# Side-chain preferences of a minibinder against a bacterial PIN domain-containing protein

The target is a bacterial PIN domain-containing protein, or possibly a single domain of it.

Target sequence: MKYLLDTQCWLWMCATPERLSRRVRSLLRSDEHDFYLSVASAWEIAIKYQLGRLSLPAAPREYVPSRIQQTAVLPLGITLSHVLRVGELPLHHRDPFDRLLVAQAFEEDMTLVSADRPLSAYNVRLIRA

Starting minibinder: MSRFTKEALFARARRMRNGKDPPPPPSEDLLALVDKLERLGPGDPDFRRVLRRFKAAFIRQYGVEEFFRLIAPQ

Backbone model:
């Protein structure tokens, strides 16, 4: 199965895994699943760190690539089809990063893993983080 | 340097002690996987695939929190 992690879920995995749901913890016990992190999430992390809204043990350029490798997560690039799909989504949610993740989940046939309650308004496969 | 060595695995297992019983030693499967990770190194194209197996096996034996403590920054 292919799972797309939202930014918060992945940050919890890296620093505070006790916050992860029972469902996510169960998924991590299996090696049959691929977990993806969008480069959109890396972009969001970089912005929040620069603005002082996110604390990390190291700068994003050092932190993000090393944690991606150490968690065996696959980076997911942004394609033109992902970007264009965003404009076809209903206007349920204002956060552009979350809308892009939903679009990527649709285009790549992935299940989205997110703590964000409003994302349930999209018709995307969703697991609570 | 590497978080995925036999030394790191045994050191993490020793740190799991909560003043009562010692944690179980790493399984034969875990030892085989970490040995493979040491030989491959993080630059090898197979490293991520083997690490995915190691992660799942470690989490099955020791839990999710202990895996992420193993890879936590110093």
């Amino acid at each position: 199965m292919k799972y797309l992690l939202d930014t918060q879920c992945w940050l919890w995995m890296c620093a505070t895994p006790e916050r992860l749901s029972r469902r996510v913890r169960s998924l991590l016990r299996s090696d049959e699943h691929d977990f993806y992190l969008s480069v959109a999430s890396a972009w969001e992390i970089a912005i929040k760190y620069q603005l002082g809204r996110l604390s990390l043990p190291a700068a994003p350029r050092e932190y993000v690539p090393s944690r991606i490798q150490q968690t065996a997560v696959l980076p997911l690039g942004i394609t033109l089809s992902h970007v264009l799909r965003v404009g076809e989504l209903p206007l349920h949610h204002r956060d552009p990063f979350d809308r892009l993740l939903v679009a990527q989940a649709f285009e790549e046939d992935m299940t989205l893993v997110s703590a964000d309650r409003p994302l349930s308004a999209y018709n995307v496969r969703l697991i609570r983080a | 340097m590497s978080r995925f060595t036999k030394e790191a695995l045994f050191a993490r297992a020793r740190r799991m002690r909560n003043g009562k019983d010692p944690p179980p030693p790493p399984s034969e499967d875990l030892l085989a996987l970490v040995d493979k990770l040491e030989r491959l190194g993080p630059g090898d194209p197979d490293f991520r695939r083997v690490l995915r197996r190691f992660k799942a096996a470690f989490i099955r034996q020791y839990g999710v929190e202990e895996f992420f403590r193993l890879i936590a920054p110093q």

Every structure and every change in binding described here comes from a computational assessment of predicted interfaces, and none is measured.

## Contacts around target residues 67 to 74

The first mutant carries I71D, in helix 4 of the binder. I71 rests against target R67 and Q70, and its backbone forms a hydrogen bond with R67. The swap likely makes the design a looser binder than the starting sequence. The aspartate finds no lasting partner, and binder F4 and L51 both lose hold of target Q70. A short, charged side chain is probably a poor substitute where isoleucine lies against the carbon-rich stems of polar target residues. The starting design remains the current lead.

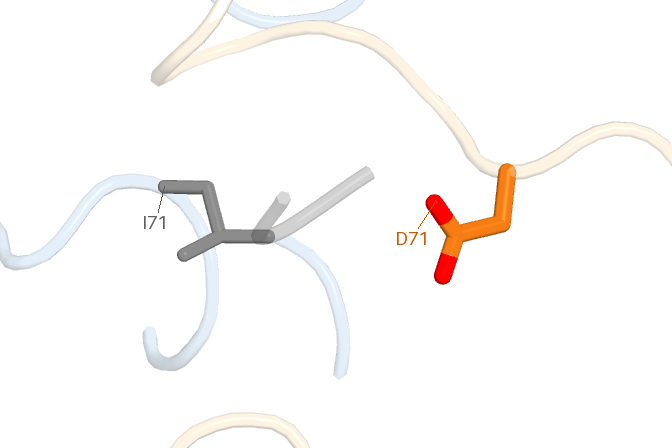
I71D, with the old binder laid onto the new pose, the old side chain gray and the new one orange; target residues, blue in close-ups, are too distant to appear here. Each close-up shows one of several predicted models, with close polar atoms joined by dashes; only those that persist from model to model count as bonds in the text.

The next swap, R48W, falls in helix 3, where the arginine lies against target A72 and L74 and hydrogen-bonds to the A72 backbone. All told, this mutant is predicted to bind the target more weakly. Tryptophan covers target A72, V73 and L74, but binder L51 leaves target Q70, and binder K55 loses its hydrogen bond to the backbone of target T71. The bulky indole may gain its own contacts at the expense of others along the helix. The swap is dropped.

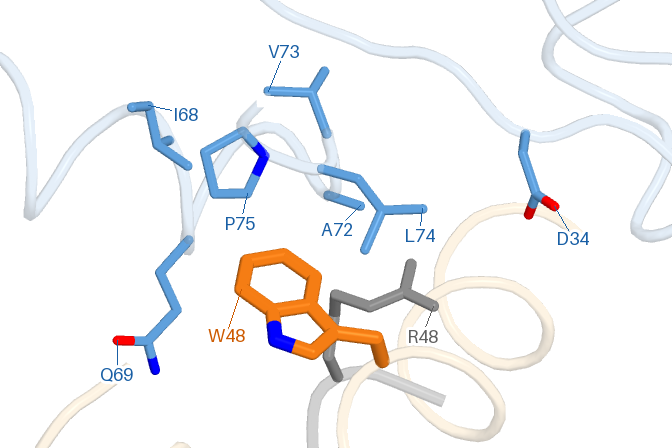
R48W, with target residues including D34, A72, V73 and L74.

R48H replaces the same arginine, beside target A72 and L74, with histidine. This swap is expected to raise affinity for the target. Like tryptophan, histidine gives up the hydrogen bond and touches target A72, V73 and L74, but here binder L51 and K55 keep their contacts, and K55 also reaches target A72. The comparison suggests that this patch suits a ring compact enough to leave its neighbors undisturbed. The R48H mutant becomes the current lead.

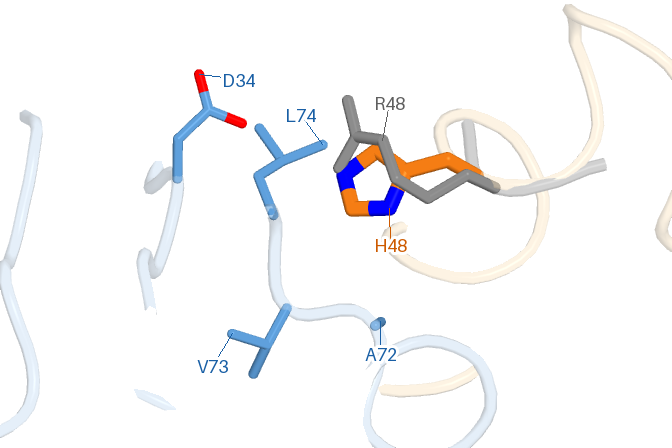
R48H beside target D34, A72, V73 and L74.

A double mutant adds K55R and I71V. In the current lead, binder K55 touches target A72 and bonds to the T71 backbone, while binder I71 lies against target R67, Q70 and T71 and retains its backbone bond to R67. Together the swaps likely make a looser binder. The new arginine contacts target L28, F35 and A72 and bonds to the backbones of T71 and A72. The valine keeps only target Q70, however, and binder P42, F47 and L51 lose contacts at target Q69 and Q70. Shortening residue 71 is a plausible cause, although this mutant cannot separate the swaps. The pair is not kept.

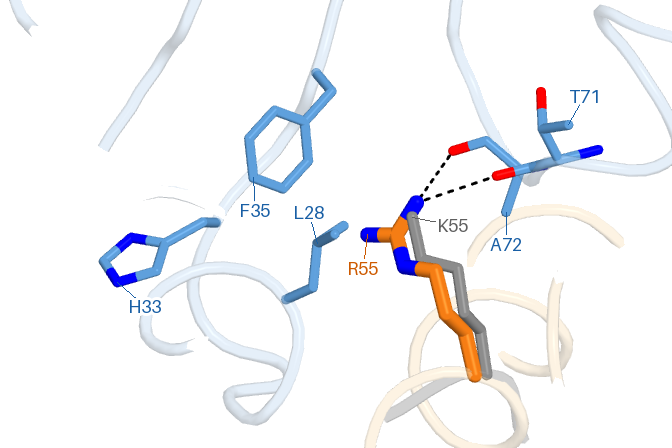
K55R in the K55R/I71V mutant, with target L28, H33, F35, T71 and A72.

## The rim and the region around target residues 28 to 35

R69H alters a helix 4 arginine that has no consistent contact with the target. Overall, the mutant is computed to bind much as the current lead does. The histidine is equally unengaged, which probably explains why a change in both shape and charge matters so little. The lead retains R69.

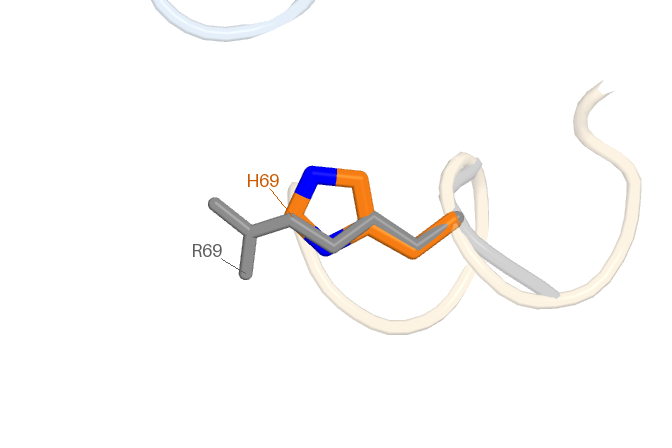
R69H, with no target residue near enough to be drawn.

R60D reverses the charge of a helix 3 residue that leans on target R29 and hydrogen-bonds to its backbone. The swap is expected to lower affinity. Aspartate maintains neither interaction, and the bond from binder K55 to target T71 also disappears. Although an acid might seem a natural partner for target R29, the original bond is to its main chain, and aspartate presumably lacks both the reach and the donor groups to replace it. R60 stays.

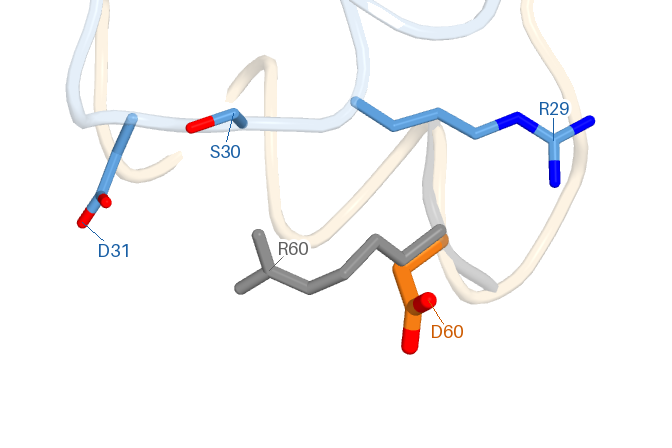
R60D near target R29, S30 and D31.

The next mutant combines F4H and A56L. Binder F4, in the N-terminal loop, touches target Q70, and binder A56, in helix 3, sits against target S30 and D31. The pair likely makes a far looser binder than the current lead. The complex cannot be modelled with confidence, so there are no reliable contacts to explain the loss. Leucine may be too large where alanine lets the helix approach the target loop, but the more polar residue at position 4 could also be responsible. Both swaps are discarded.

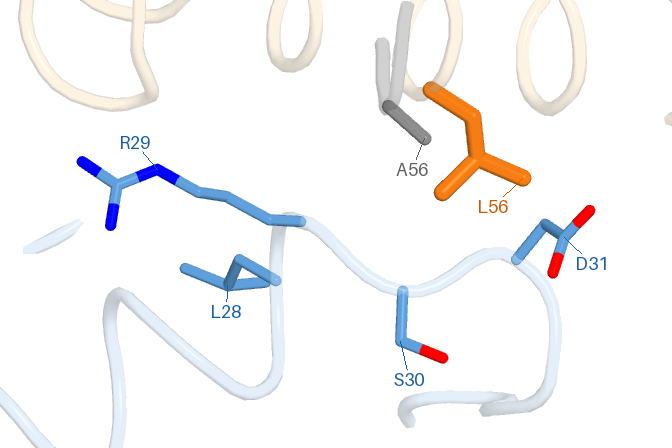
A56L in the F4H/A56L mutant, with target L28, R29, S30 and D31.

I59S puts a small polar residue in place of a helix 3 isoleucine that contacts target L28 and R29. On balance, the mutant is predicted to bind about as well as the current lead. Serine loses target L28 but stays against R29 and gains a backbone hydrogen bond to it. Binder K55 and F68 pick up target L28, while K55 loses its bond to target T71. These gains and losses may roughly cancel, and the lead keeps I59.

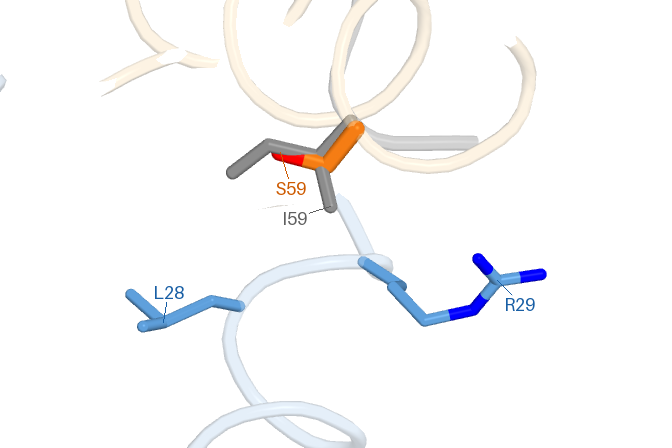
I59S beside target L28 and R29.

K55R now returns in combination with L70F. Binder K55 contacts target A72 and the T71 backbone, whereas binder L70, in helix 4, has no regular partner on the target. These swaps are expected to raise affinity. R55 bonds to the backbones of target T71 and A72 and lies against L28 and F35, while binder F70 stays unengaged. Binder F68 takes over from V64 in touching target L28, and binder I71 no longer rests on target R67, though their hydrogen bond survives.

Arginine's length and extra donor groups offer an attractive explanation, since they let it bridge two segments of the target. That reading would also point to I71V as the liability in the earlier pair. K55R is not tested alone, however, and F70 could contribute indirectly. Both swaps join R48H in the current lead.

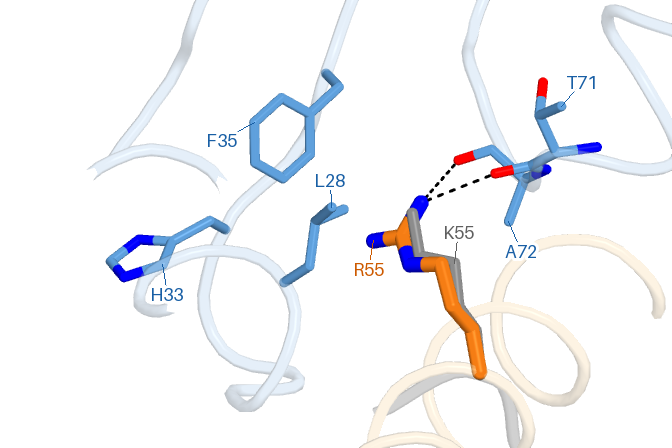
K55R in the K55R/L70F mutant, with target L28, H33, F35, T71 and A72.

## Helix 4 and the adjoining end of helix 3

F68R changes a helix 4 phenylalanine whose ring lies among target M13, P17, L28 and T71. The swap likely makes a far looser binder than the current lead. Arginine retains only target P17. In addition, binder E65 loses its salt bridge with target R25, and binder I71 loses both its bond to target R67 and its contact with T71. Burying a charge in this largely nonpolar site would be costly, and the wider losses suggest that the ring anchors much of helix 4. F68 is retained.

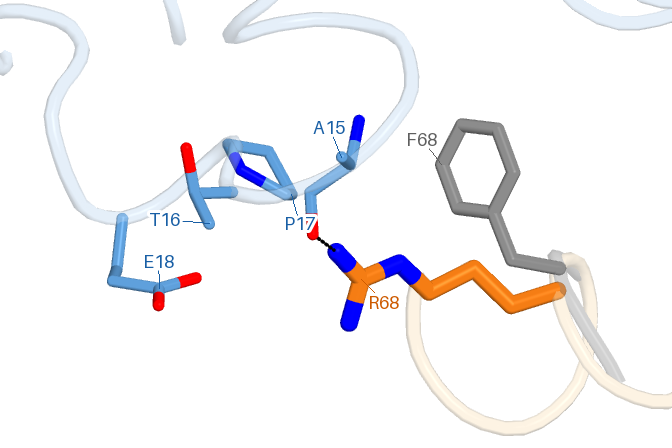
F68R, with the old binder laid onto the new pose and target A15, T16, P17 and E18 drawn.

Another mutant pairs P22G with I59S. Binder P22 lies in a loop without persistent target contact, and binder I59 still touches target L28 and R29. All told, predicted binding is little different from that of the current lead. The glycine stays uninvolved, and the serine again touches target R29 and forms a backbone bond to it. Binder V64 and F68 gain target L28 and L20, respectively, and binder R69 forms a salt bridge with target E18. These additions may only offset the lost isoleucine contact, and neither swap is adopted.

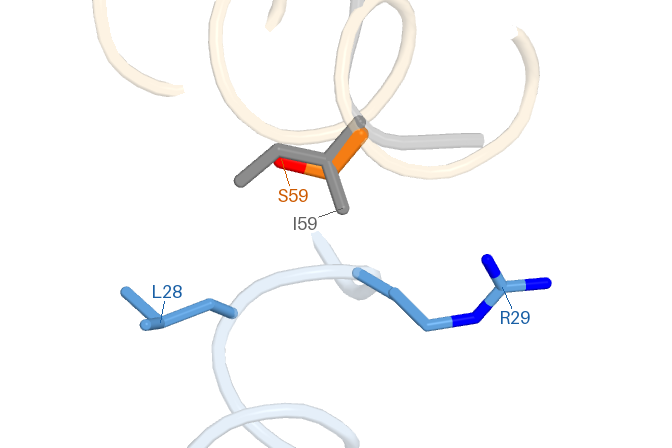
I59S in the P22G/I59S mutant, with target L28 and R29.

I59S is then made alone in the current lead, removing the same isoleucine from target L28 and R29. It is expected to leave affinity essentially intact. The serine's interactions with target R29 recur, as do the new contacts of binder V64 and F68. Position 59 appears to tolerate a smaller residue because its neighbors can cover target L28, and the comparison implies that P22G has little effect. The lead is unchanged.

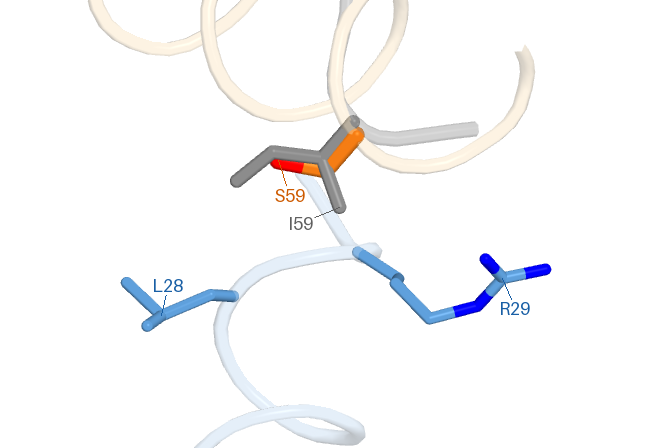
I59S as a single swap, beside target L28 and R29.

R69H is also revisited in the current lead, where the arginine still makes no stable contact. The swap likely leaves the binder neither tighter nor looser. Histidine just grazes target P17, apparently too lightly to matter, and is not carried forward.

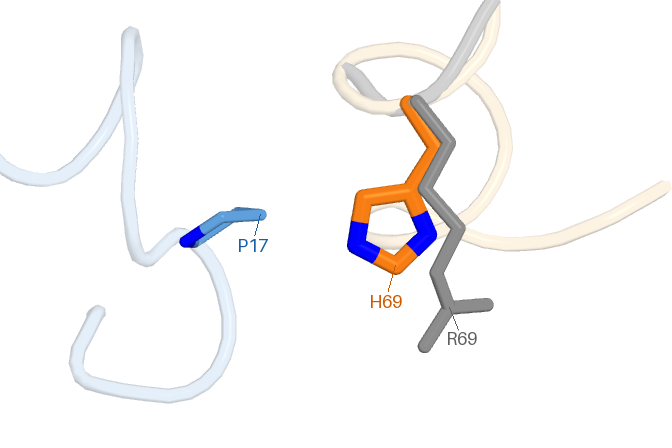
R69H near target P17.

The following mutant joins I59S and R69H, replacing both the isoleucine on target L28 and R29 and the unengaged arginine. Taken as a whole, it is modelled to bind about as strongly as the current lead. Serine behaves as before, binder V64 regains target L28, and histidine now settles against target P17. Two individually neutral swaps thus show no sign of cooperating, and neither is kept.

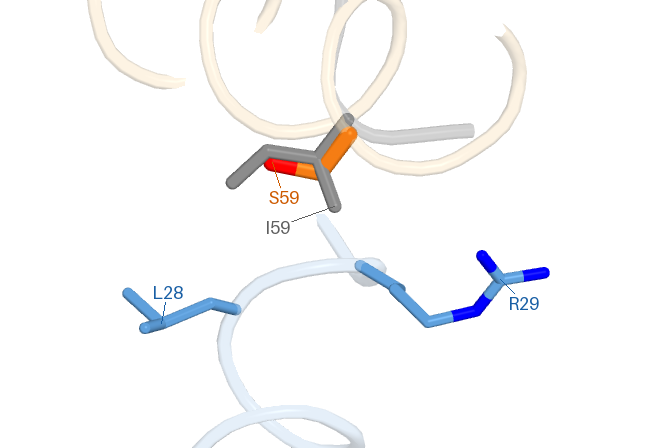
I59S in the I59S/R69H mutant, with target L28 and R29.

R69H is next combined with I71A. Binder R69 has no fixed partner, while binder I71 rests on target Q70 and T71 and bonds through its backbone to R67. The pair is expected to lower affinity. Histidine only brushes target P17, and alanine keeps the backbone bond and target Q70 but loses T71. Binder L51 also leaves target Q70, and binder R55 trades its bond to the target T71 backbone for one to that of H33. Because R69H alone is neutral, I71A is the likelier cause. The lead stays as it is.

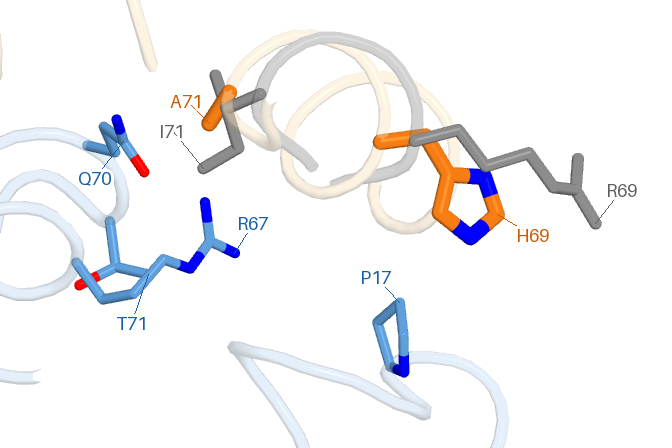
I71A and R69H, with target P17, R67, Q70 and T71.

I71A alone trims the side chain that lies on target Q70 and T71. It likely makes a looser binder than the current lead. The contact with target T71 is again lost, and binder L51 and R55 change as in the double mutant, so these effects do not require R69H. Since the backbone bond to target R67 survives, the isoleucine's nonpolar bulk seems to be what matters, in keeping with the aspartate and valine mutants. I71 is retained.

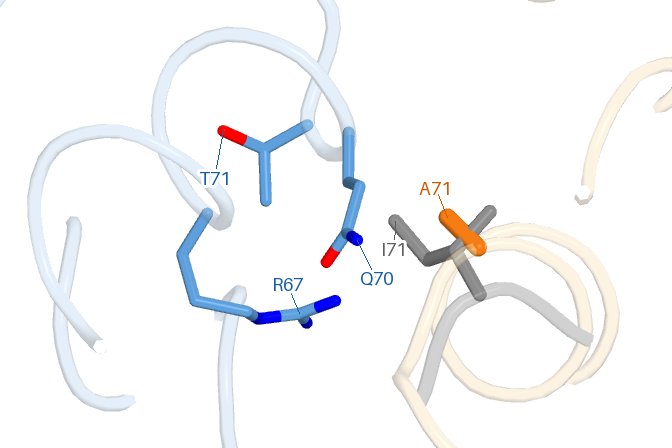
I71A beside target R67, Q70 and T71.

## Polar positions on helix 3

Q61L puts leucine in place of a glutamine that has no sustained contact with the target. Overall, the mutant is predicted to bind much like the current lead. Leucine finds no partner either, so its added hydrophobic surface presumably goes unused. The swap is not adopted.

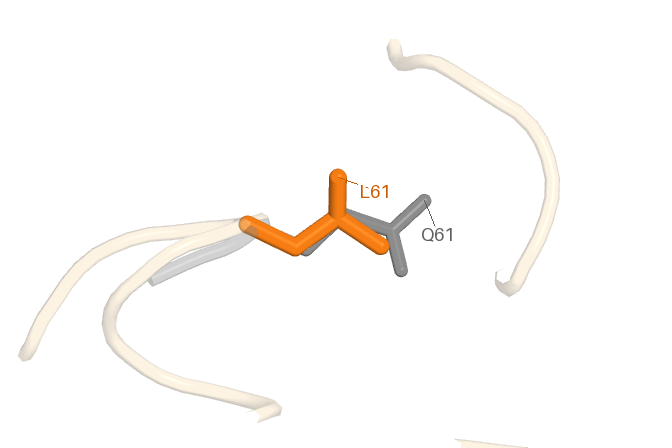
Q61L, with no target residue close enough to be shown.

R52K changes an arginine that rests on target D31, bonds to its backbone and forms a salt bridge with target D34. The swap is expected to leave affinity about the same. Lysine no longer lies closely against target D31 but preserves the hydrogen bond and the salt bridge, suggesting that a long, positively charged donor is sufficient here. The current lead keeps R52.

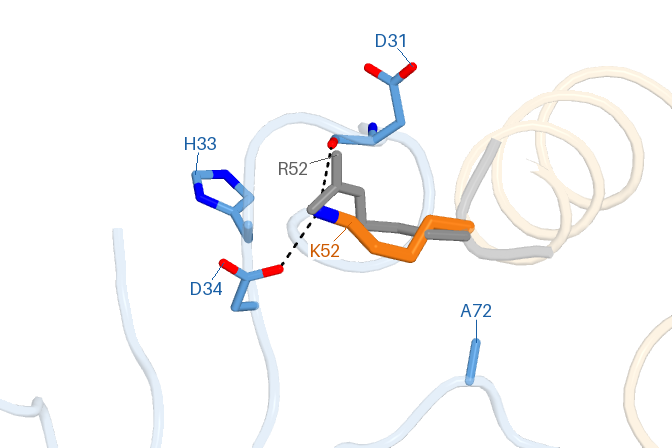
R52K beside target D31, H33, D34 and A72.

## The interface as a whole

The best design overall carries R48H, K55R and L70F. Its interface is modelled with confidence, and it is predicted to bind far more strongly than the starting minibinder.

Final sequence: MSRFTKEALFARARRMRNGKDPPPPPSEDLLALVDKLERLGPGDPDFHRVLRRFRAAFIRQYGVEEFFRFIAPQ

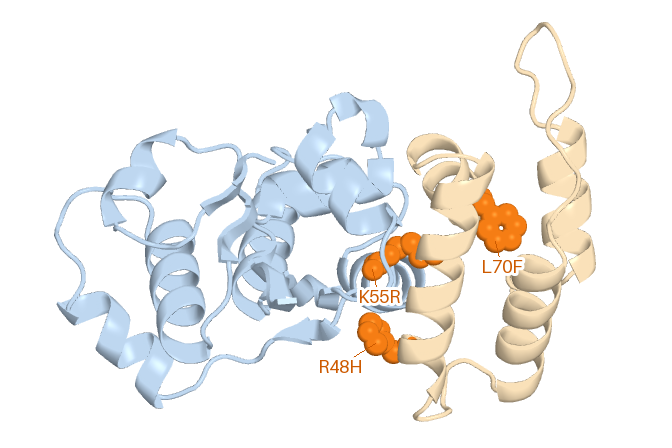
The whole final complex, with the target pale blue, the binder pale orange and the side chains that differ from the start as orange spheres.

The predictions favor a binder that combines nonpolar anchors on helix 4 with hydrogen bonds from helix 3 to the target's main chain. On helix 4, they favor phenylalanine at position 68, against target M13, P17, L28 and T71, and isoleucine at 71, against target Q70 and T71. On helix 3, they favor a compact histidine ring at 48, beside target A72 and L74; arginine or lysine at 52, facing target D31 and D34; and arginine at 60, reaching the backbone of target R29. Arginine at binder position 55 links target L28 and F35 with the T71 and A72 backbones, although its predicted benefit is seen only together with L70F.

The predictions argue against a charged residue at binder position 68, a shorter or acidic one at 71, aspartate at 60, tryptophan at 48, and the combination of F4H with A56L. Binder positions 22, 59, 61 and 69 accept the swaps tried with little change in predicted affinity, even when new contacts appear. A swap is therefore best judged by what happens to the surrounding interactions as well as by what the new side chain touches.